User: How can a nanobody grip a surface that mixes greasy methionines with histidines, charged side chains and exposed backbone? The target is BolA-like protein 3 from Mollusca.

Target sequence: MTEGEQKIFQVLKKKFPKHTEIQVADISGGCGAMFEVSIEAEEFRGLKTVKQHMLVNQALKEEIAQMHGMRINTKVPS

Starting nanobody: QVQLVESGGGLVQAGDSLTLSCAASGRTDDTDEMGWFRQHPGKEREFVASINVVIGRTYYADSVKGRFTISRDDVKNMVYLQMNSLKPEDTAVYYCAATLWVLKGLPEEFVEYWGQGTQVTVSS

Predicted starting complex, target first:
Amino acid sequence: MTEGEQKIFQVLKKKFPKHTEIQVADISGGCGAMFEVSIEAEEFRGLKTVKQHMLVNQALKEEIAQMHGMRINTKVPS
Amino acid sequence: QVQLVESGGGLVQAGDSLTLSCAASGRTDDTDEMGWFRQHPGKEREFVASINVVIGRTYYADSVKGRFTISRDDVKNMVYLQMNSLKPEDTAVYYCAATLWVLKGLPEEFVEYWGQGTQVTVSS
Repeated sequence: MTEGEQKIFQVLKKKFPKHTEIQVADISGGCGAMFEVSIEAEEFRGLKTVKQHMLVNQALKEEIAQMHGMRINTKVPS
Repeated sequence: QVQLVESGGGLVQAGDSLTLSCAASGRTDDTDEMGWFRQHPGKEREFVASINVVIGRTYYADSVKGRFTISRDDVKNMVYLQMNSLKPEDTAVYYCAATLWVLKGLPEEFVEYWGQGTQVTVSS
């Protein structure tokens, strides 16, 4: 994992203690400009997808300010 | 699959106002950034405005700042473009655009869904 990927992963792990899956990928060739984040967490239950994405954005507010773009995928555990 | 349908275009006079609407349907619950582009006759499509509901920011091309306002109704899955103080130079086909990316502004290469376009004609 790149330094940026590890940083994002650790923030998500702390903010979503009921996660069941977290994946973070730098999709900008390791430049730290563009990331794809996939997270499955119980914290998302009962929320519309936009609200789930807002929680991820709030958790990563500092990191998002430093990047160009992010793709967020959220899922509720089965 | 997201479907975008524009409405509200038409013929107006310079100085008039017009509101464009874009209805999003299908799987719309994760279109985090939506916006408007326009295409003048014989020209490339250009960015007009975008709104990102996850970040909570709006972005505008310099040519429309202060005259156009973008807004979004997440309950109705509607995006609006309020166009004030219209000029003949605003004559174009206006396209609604959407992406699943969280971006700061909306580069055309990141647009994943396009509407069919609505004509706006501003007469002098």

Reply: It has to cover the nonpolar patches while giving partners to the polar groups it buries. All structures and binding changes here are computed, not measured. Numbering runs sequentially along each chain, and each design is compared with the template, the best design so far.

User: What about F110P? The binder's F110, in CDR3, rests against target M34.

Reply: It is predicted to destabilize the complex greatly, and no reliable pose emerges. Proline probably cannot cover the methionine as an aromatic ring does, and it also constrains the backbone.

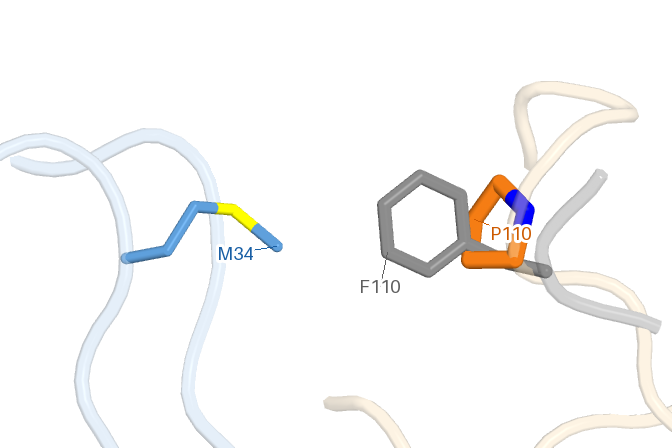
F110P beside target M34, with the old side chain gray, the new one orange and target residues blue. These views use one predicted model apiece and draw its polar contacts as dashes; the discussion ignores those that don't recur across predictions.

User: And V53L+V102I? Binder V53, in CDR2, grazes target V50 and M54. V102, in CDR3, pairs backbones with target M70 and touches I72.

Reply: Predicted binding is essentially unchanged, so the template stays. Both residues keep their contacts, and a backbone hydrogen bond presumably works equally well with valine or isoleucine.

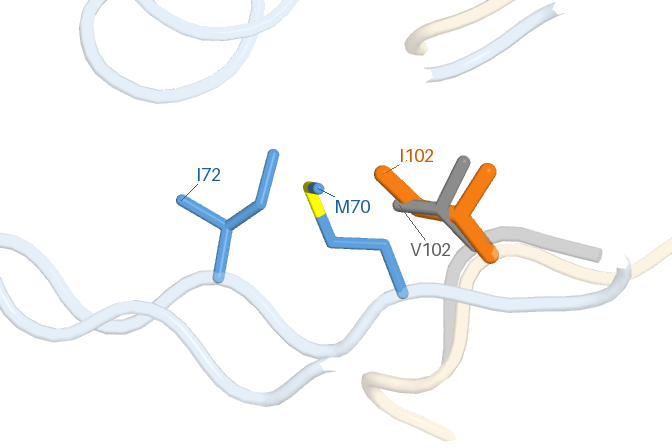
V102I with target M70 and I72.

User: What does L103P+F110E do? Binder L103, in CDR3, brushes target M34, H68 and G69, while F110 lies on M34.

Reply: The modelled interface deteriorates sharply, leaving no dependable pose. Proline may distort the loop, and glutamate is a poor cover for methionine; either could be responsible.

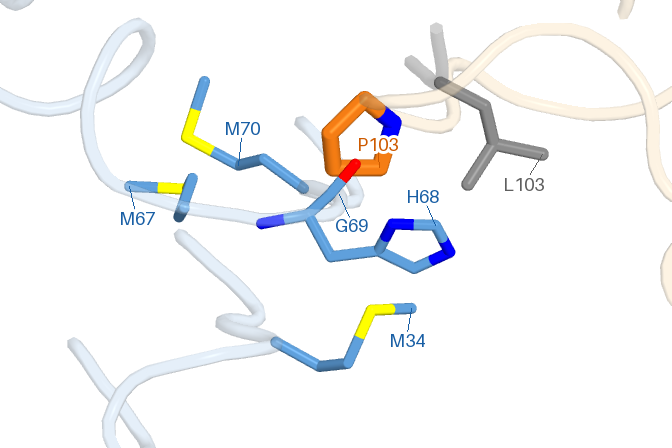
L103P laid onto the template's pose, with target M34, M67, H68, G69 and M70.

User: How does V54A+F110Y fare? Binder V54, in CDR2, sits against target H53 and N57, and F110 against M34.

Reply: It is predicted to bind far more tightly and becomes the template. A54 contacts target H53 and M54, and Y110 reaches H68 as well as M34. Binder I55 now meets target M54 and V102 meets I64, though binder K104 loses its hydrogen bond to I64. Alanine may let CDR2 settle against the helix while tyrosine extends the aromatic contact, but their shares cannot be separated.

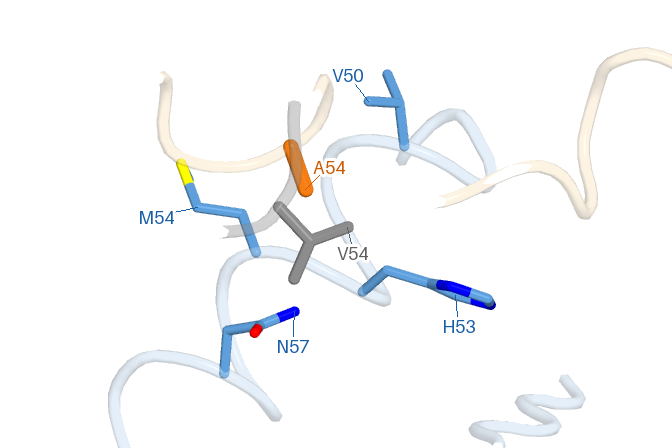
V54A with target V50, H53, M54 and N57.

User: What happens with L103N? The leucine lightly touches target H68 and G69.

Reply: Predicted binding is much weaker. Asparagine makes the same light contacts, but binder V102 loses its packing on target M70, and K104 its hydrogen bond to M67. New contacts, from binder N52 to target N57 and K104 to A65, do not compensate. Leucine may help hold its neighbours in position.

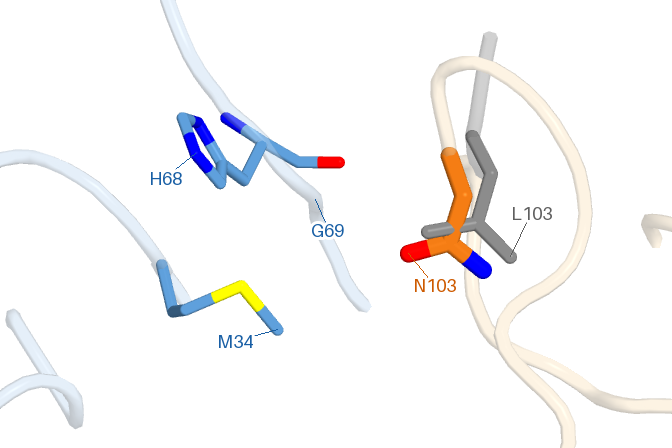
L103N with target M34, H68 and G69.

User: And D32E+L103Q? Binder D32, in CDR1, hydrogen-bonds to target H53 and lies against it; L103 skims H68 and G69.

Reply: The modelled interface deteriorates. Both new residues keep those contacts, and binder K104 gains packing on target A65 but again loses its bond to M67. That echo of L103N suggests a polar residue at 103 unsettles the loop, though E32 may contribute.

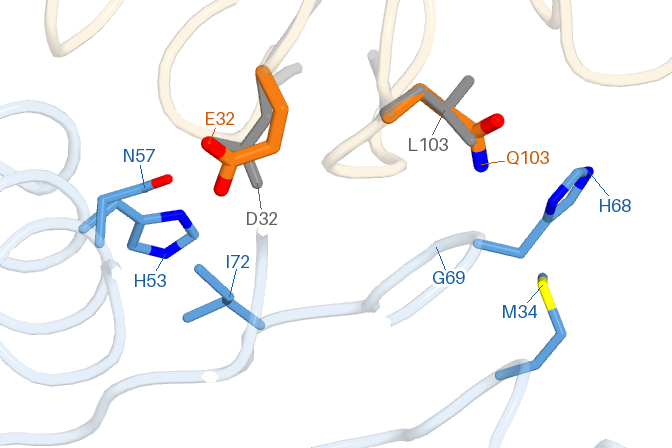
D32E+L103Q with target M34, H53, N57, H68, G69 and I72.

User: What of T58P+W101F? Binder T58, in CDR2, has no lasting target contact. W101, in CDR3, spreads over target I27, M34, G69, M70 and R71.

Reply: The pair is predicted to stabilize the complex and becomes the template. F101 retains I27, M34 and R71, while P58 stays off the target. Binder D29 and N52 gain hydrogen bonds to target T49 and N57, respectively, and L103 settles on H68, although binder E112 loses its salt bridge to R71. The smaller ring may seat better, or proline may stiffen CDR2.

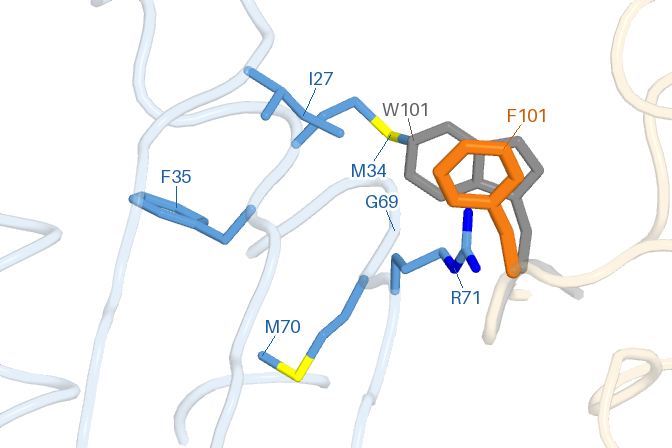
W101F with target I27, M34, F35, G69, M70 and R71.

User: How about R57P+K104P? Binder R57, in CDR2, grazes target K61. K104, in CDR3, hydrogen-bonds to the backbone of target I64, A65 and M67.

Reply: This is predicted to bind far more weakly, with no trustworthy pose. Proline cannot donate the hydrogen bonds that lysine offers to backbone carbonyls, and either proline could bend its loop.

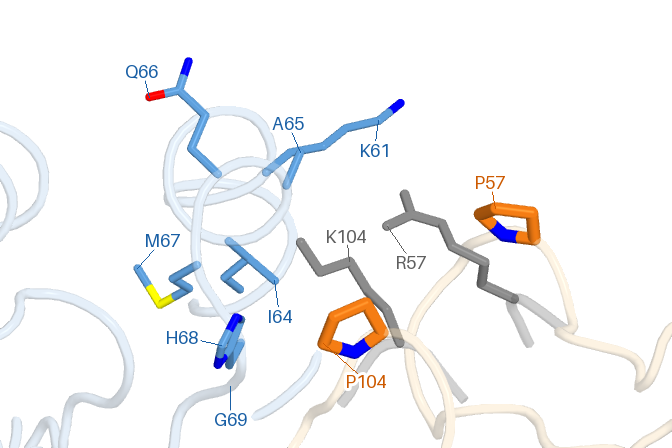
R57P+K104P with target K61, I64, A65, Q66, M67, H68 and G69.

User: And I55T+K104P? Binder I55, in CDR2, touches target M54 and N57, and K104 makes those same backbone bonds.

Reply: Predicted binding is weaker. T55 keeps only N57, and P104 merely brushes target H68. Binder F101 gains target M70, but Y110 leaves H68 and framework D74 leaves V50. Losing both the lysine's bonds and the methionine contact plausibly explains the drop. Since a pose survives here, R57P probably added to the previous design's loss.

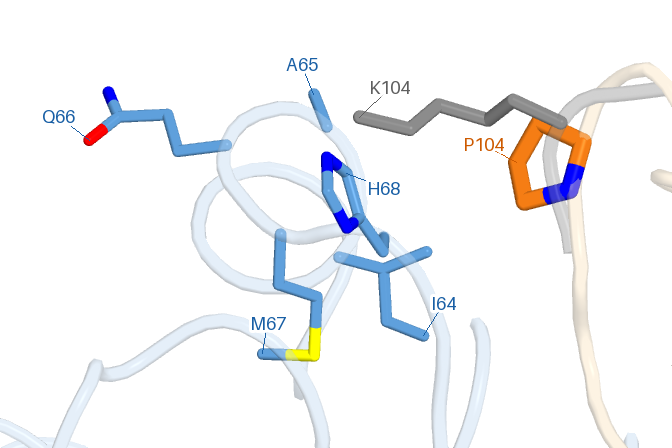
K104P with target I64, A65, Q66, M67 and H68.

User: What does D32L+R57P do? Binder D32 hydrogen-bonds to target H53, and binder R57 just reaches K61.

Reply: It is predicted to destabilize the complex severely, and no pose is convincing. Leucine's side chain cannot hydrogen-bond to histidine, but both designs containing R57P lack a reliable pose, so the proline is also suspect.

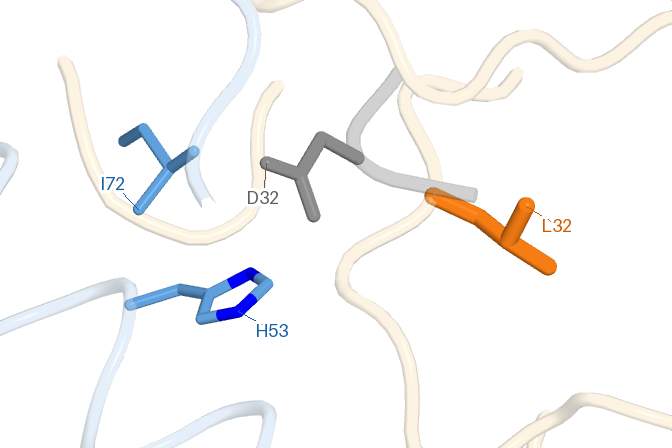
D32L with target H53 and I72.

User: And N52D+Y110D? Binder N52 hydrogen-bonds to target N57, while Y110 covers M34 and H68.

Reply: The modelled interface deteriorates drastically, without a settled pose. Aspartate at 110 swaps a broad ring for a short charged group, and at 52 it removes a hydrogen-bond donor. Either change could matter.

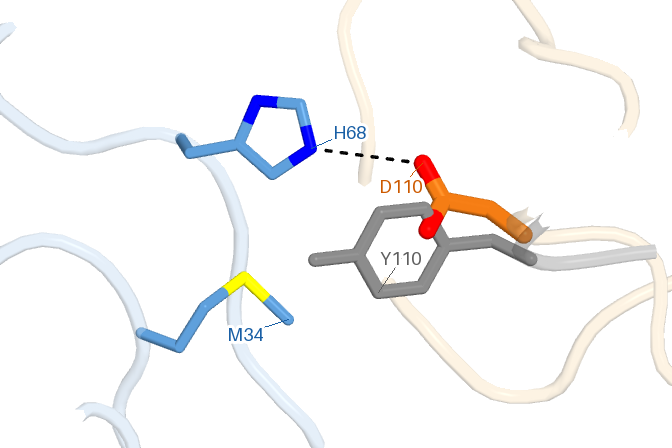
Y110D with target M34 and H68.

User: How does L103G+Y110F compare? Both old residues lean on target H68, and Y110 also on M34.

Reply: Predicted binding is much weaker. F110 keeps both contacts, while G103 only skims target I64, M67 and H68. Elsewhere, binder D29 loses its bond to target T49, A54 leaves H53 and I55 leaves M54. Binder A54 gains target N57, F101 gains M70, and K104 pairs backbones with M67. Glycine's flexibility may shift the whole pose, though the missing tyrosine hydroxyl could also count.

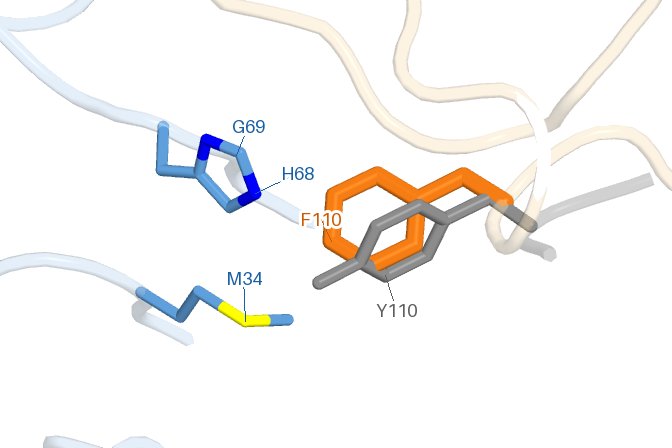
Y110F with target M34, H68 and G69.

User: What about D29M+A54N? Binder D29, in CDR1, hydrogen-bonds to target T49, and A54 sits against target H53 and M54.

Reply: It is predicted to bind much more weakly. M29 makes no stable contact. N54 keeps alanine's partners, but binder I55 loses target M54 and L103 loses H68. The lost threonine bond and extra bulk against the helix are both plausible causes.

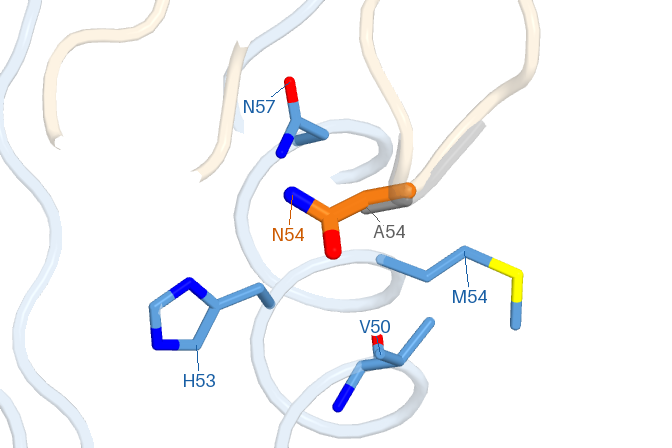
A54N with target V50, H53, M54 and N57.

User: And L100E? Binder L100, in CDR3, lies along target R71.

Reply: The modelled interface improves, and this becomes the template. Glutamate keeps the packing and adds a salt bridge to R71. With no other replacement involved, the likely reason is that it supplies the charge partner that arginine lost when binder E112 disengaged.

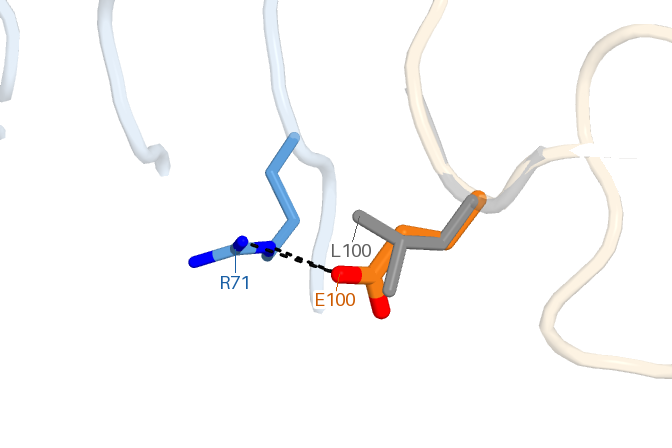
L100E with target R71.

User: What happens with A54P+L103D? Binder A54 contacts target H53 and M54, and L103 rests on H68.

Reply: The pair is predicted to destabilize the complex greatly, and the pose is uncertain. Proline may strain CDR2, while aspartate puts a charge where other polar residues have accompanied losses.

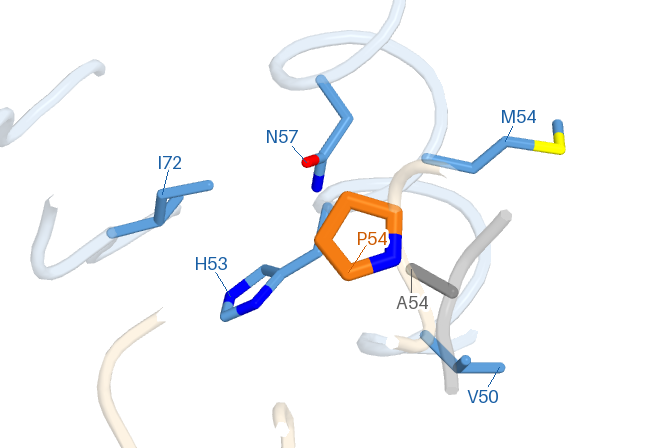
A54P laid onto the template's pose, with target V50, H53, M54, N57 and I72.

User: And L103I+Y110R? Binder L103 touches target H68; Y110 touches H68 and M34.

Reply: Predicted binding is weaker. I103 packs against G69 instead, R110 only grazes M34, and binder K104 loses its bond to target I64. Neither new residue holds H68, which may explain the decline.

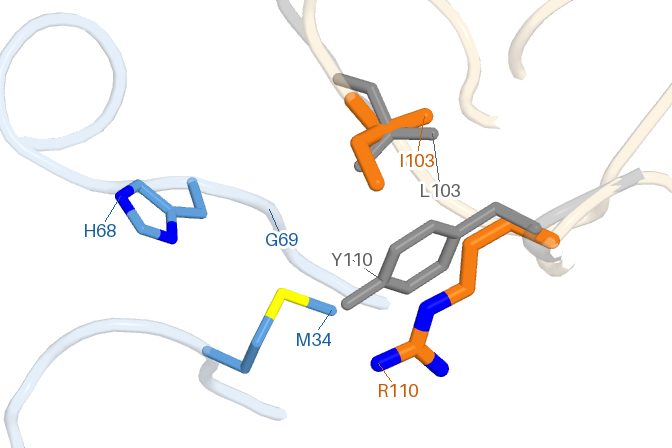
L103I+Y110R with target M34, H68 and G69.

User: What of V53T+L103V? Binder V53 brushes target V50, and L103 lies on H68.

Reply: The modelled interface deteriorates. T53 still brushes V50, V103 makes only faint contact with H68 and G69, and binder K104 again loses its bond to I64. As with isoleucine, branching near the backbone may fit less well than leucine, though T53 could share the blame.

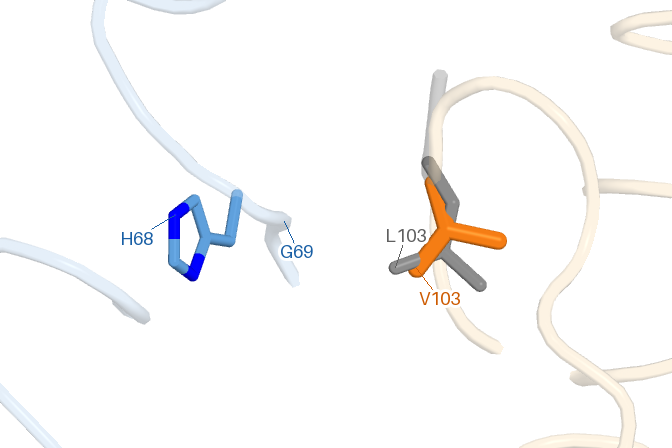
L103V with target H68 and G69.

User: Which design comes out best overall?

Reply: The one carrying V54A+T58P+L100E+W101F+F110Y. It is predicted to bind far more tightly than the start, with a confidently modelled interface.

Final nanobody: QVQLVESGGGLVQAGDSLTLSCAASGRTDDTDEMGWFRQHPGKEREFVASINVAIGRPYYADSVKGRFTISRDDVKNMVYLQMNSLKPEDTAVYYCAATEFVLKGLPEEYVEYWGQGTQVTVSS

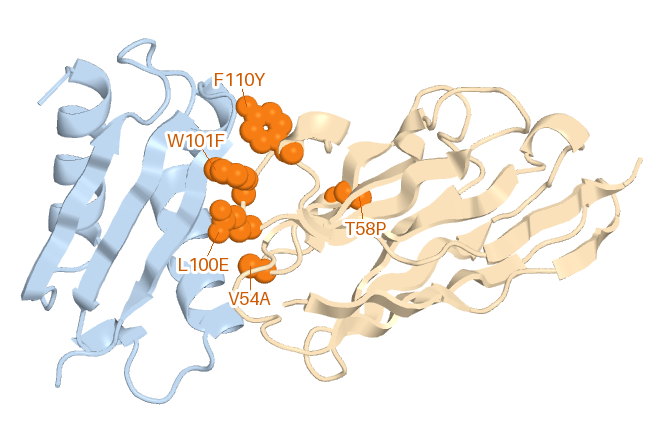
The final complex, with the target pale blue, the binder pale orange and side chains that differ from the start as orange spheres.

User: So what does this target want from a binder?

Reply: In CDR3, the predictions favor aromatic rings at 101 and 110 over target M34, glutamate at 100 against R71, and leucine at 103 on H68. Valine or isoleucine at 102 pairs backbones with target M70, and lysine at 104 bonds to the backbone of I64, A65 and M67.

Along the target's helix, they favor small A54 and nonpolar I55 from the binder against target M54. Binder D29, D32 and N52 hydrogen-bond to target T49, H53 and N57, respectively, and framework D74 forms a salt bridge with K51.

They disfavor replacing the binder's L103, losing the ring at 110, stripping the polar groups from 29 or 32, and proline at 54, 57 or 104, although proline at 58 is accommodated. Most of these preferences come from paired replacements; the firmest evidence is for L100E and against F110P and L103N, each made alone.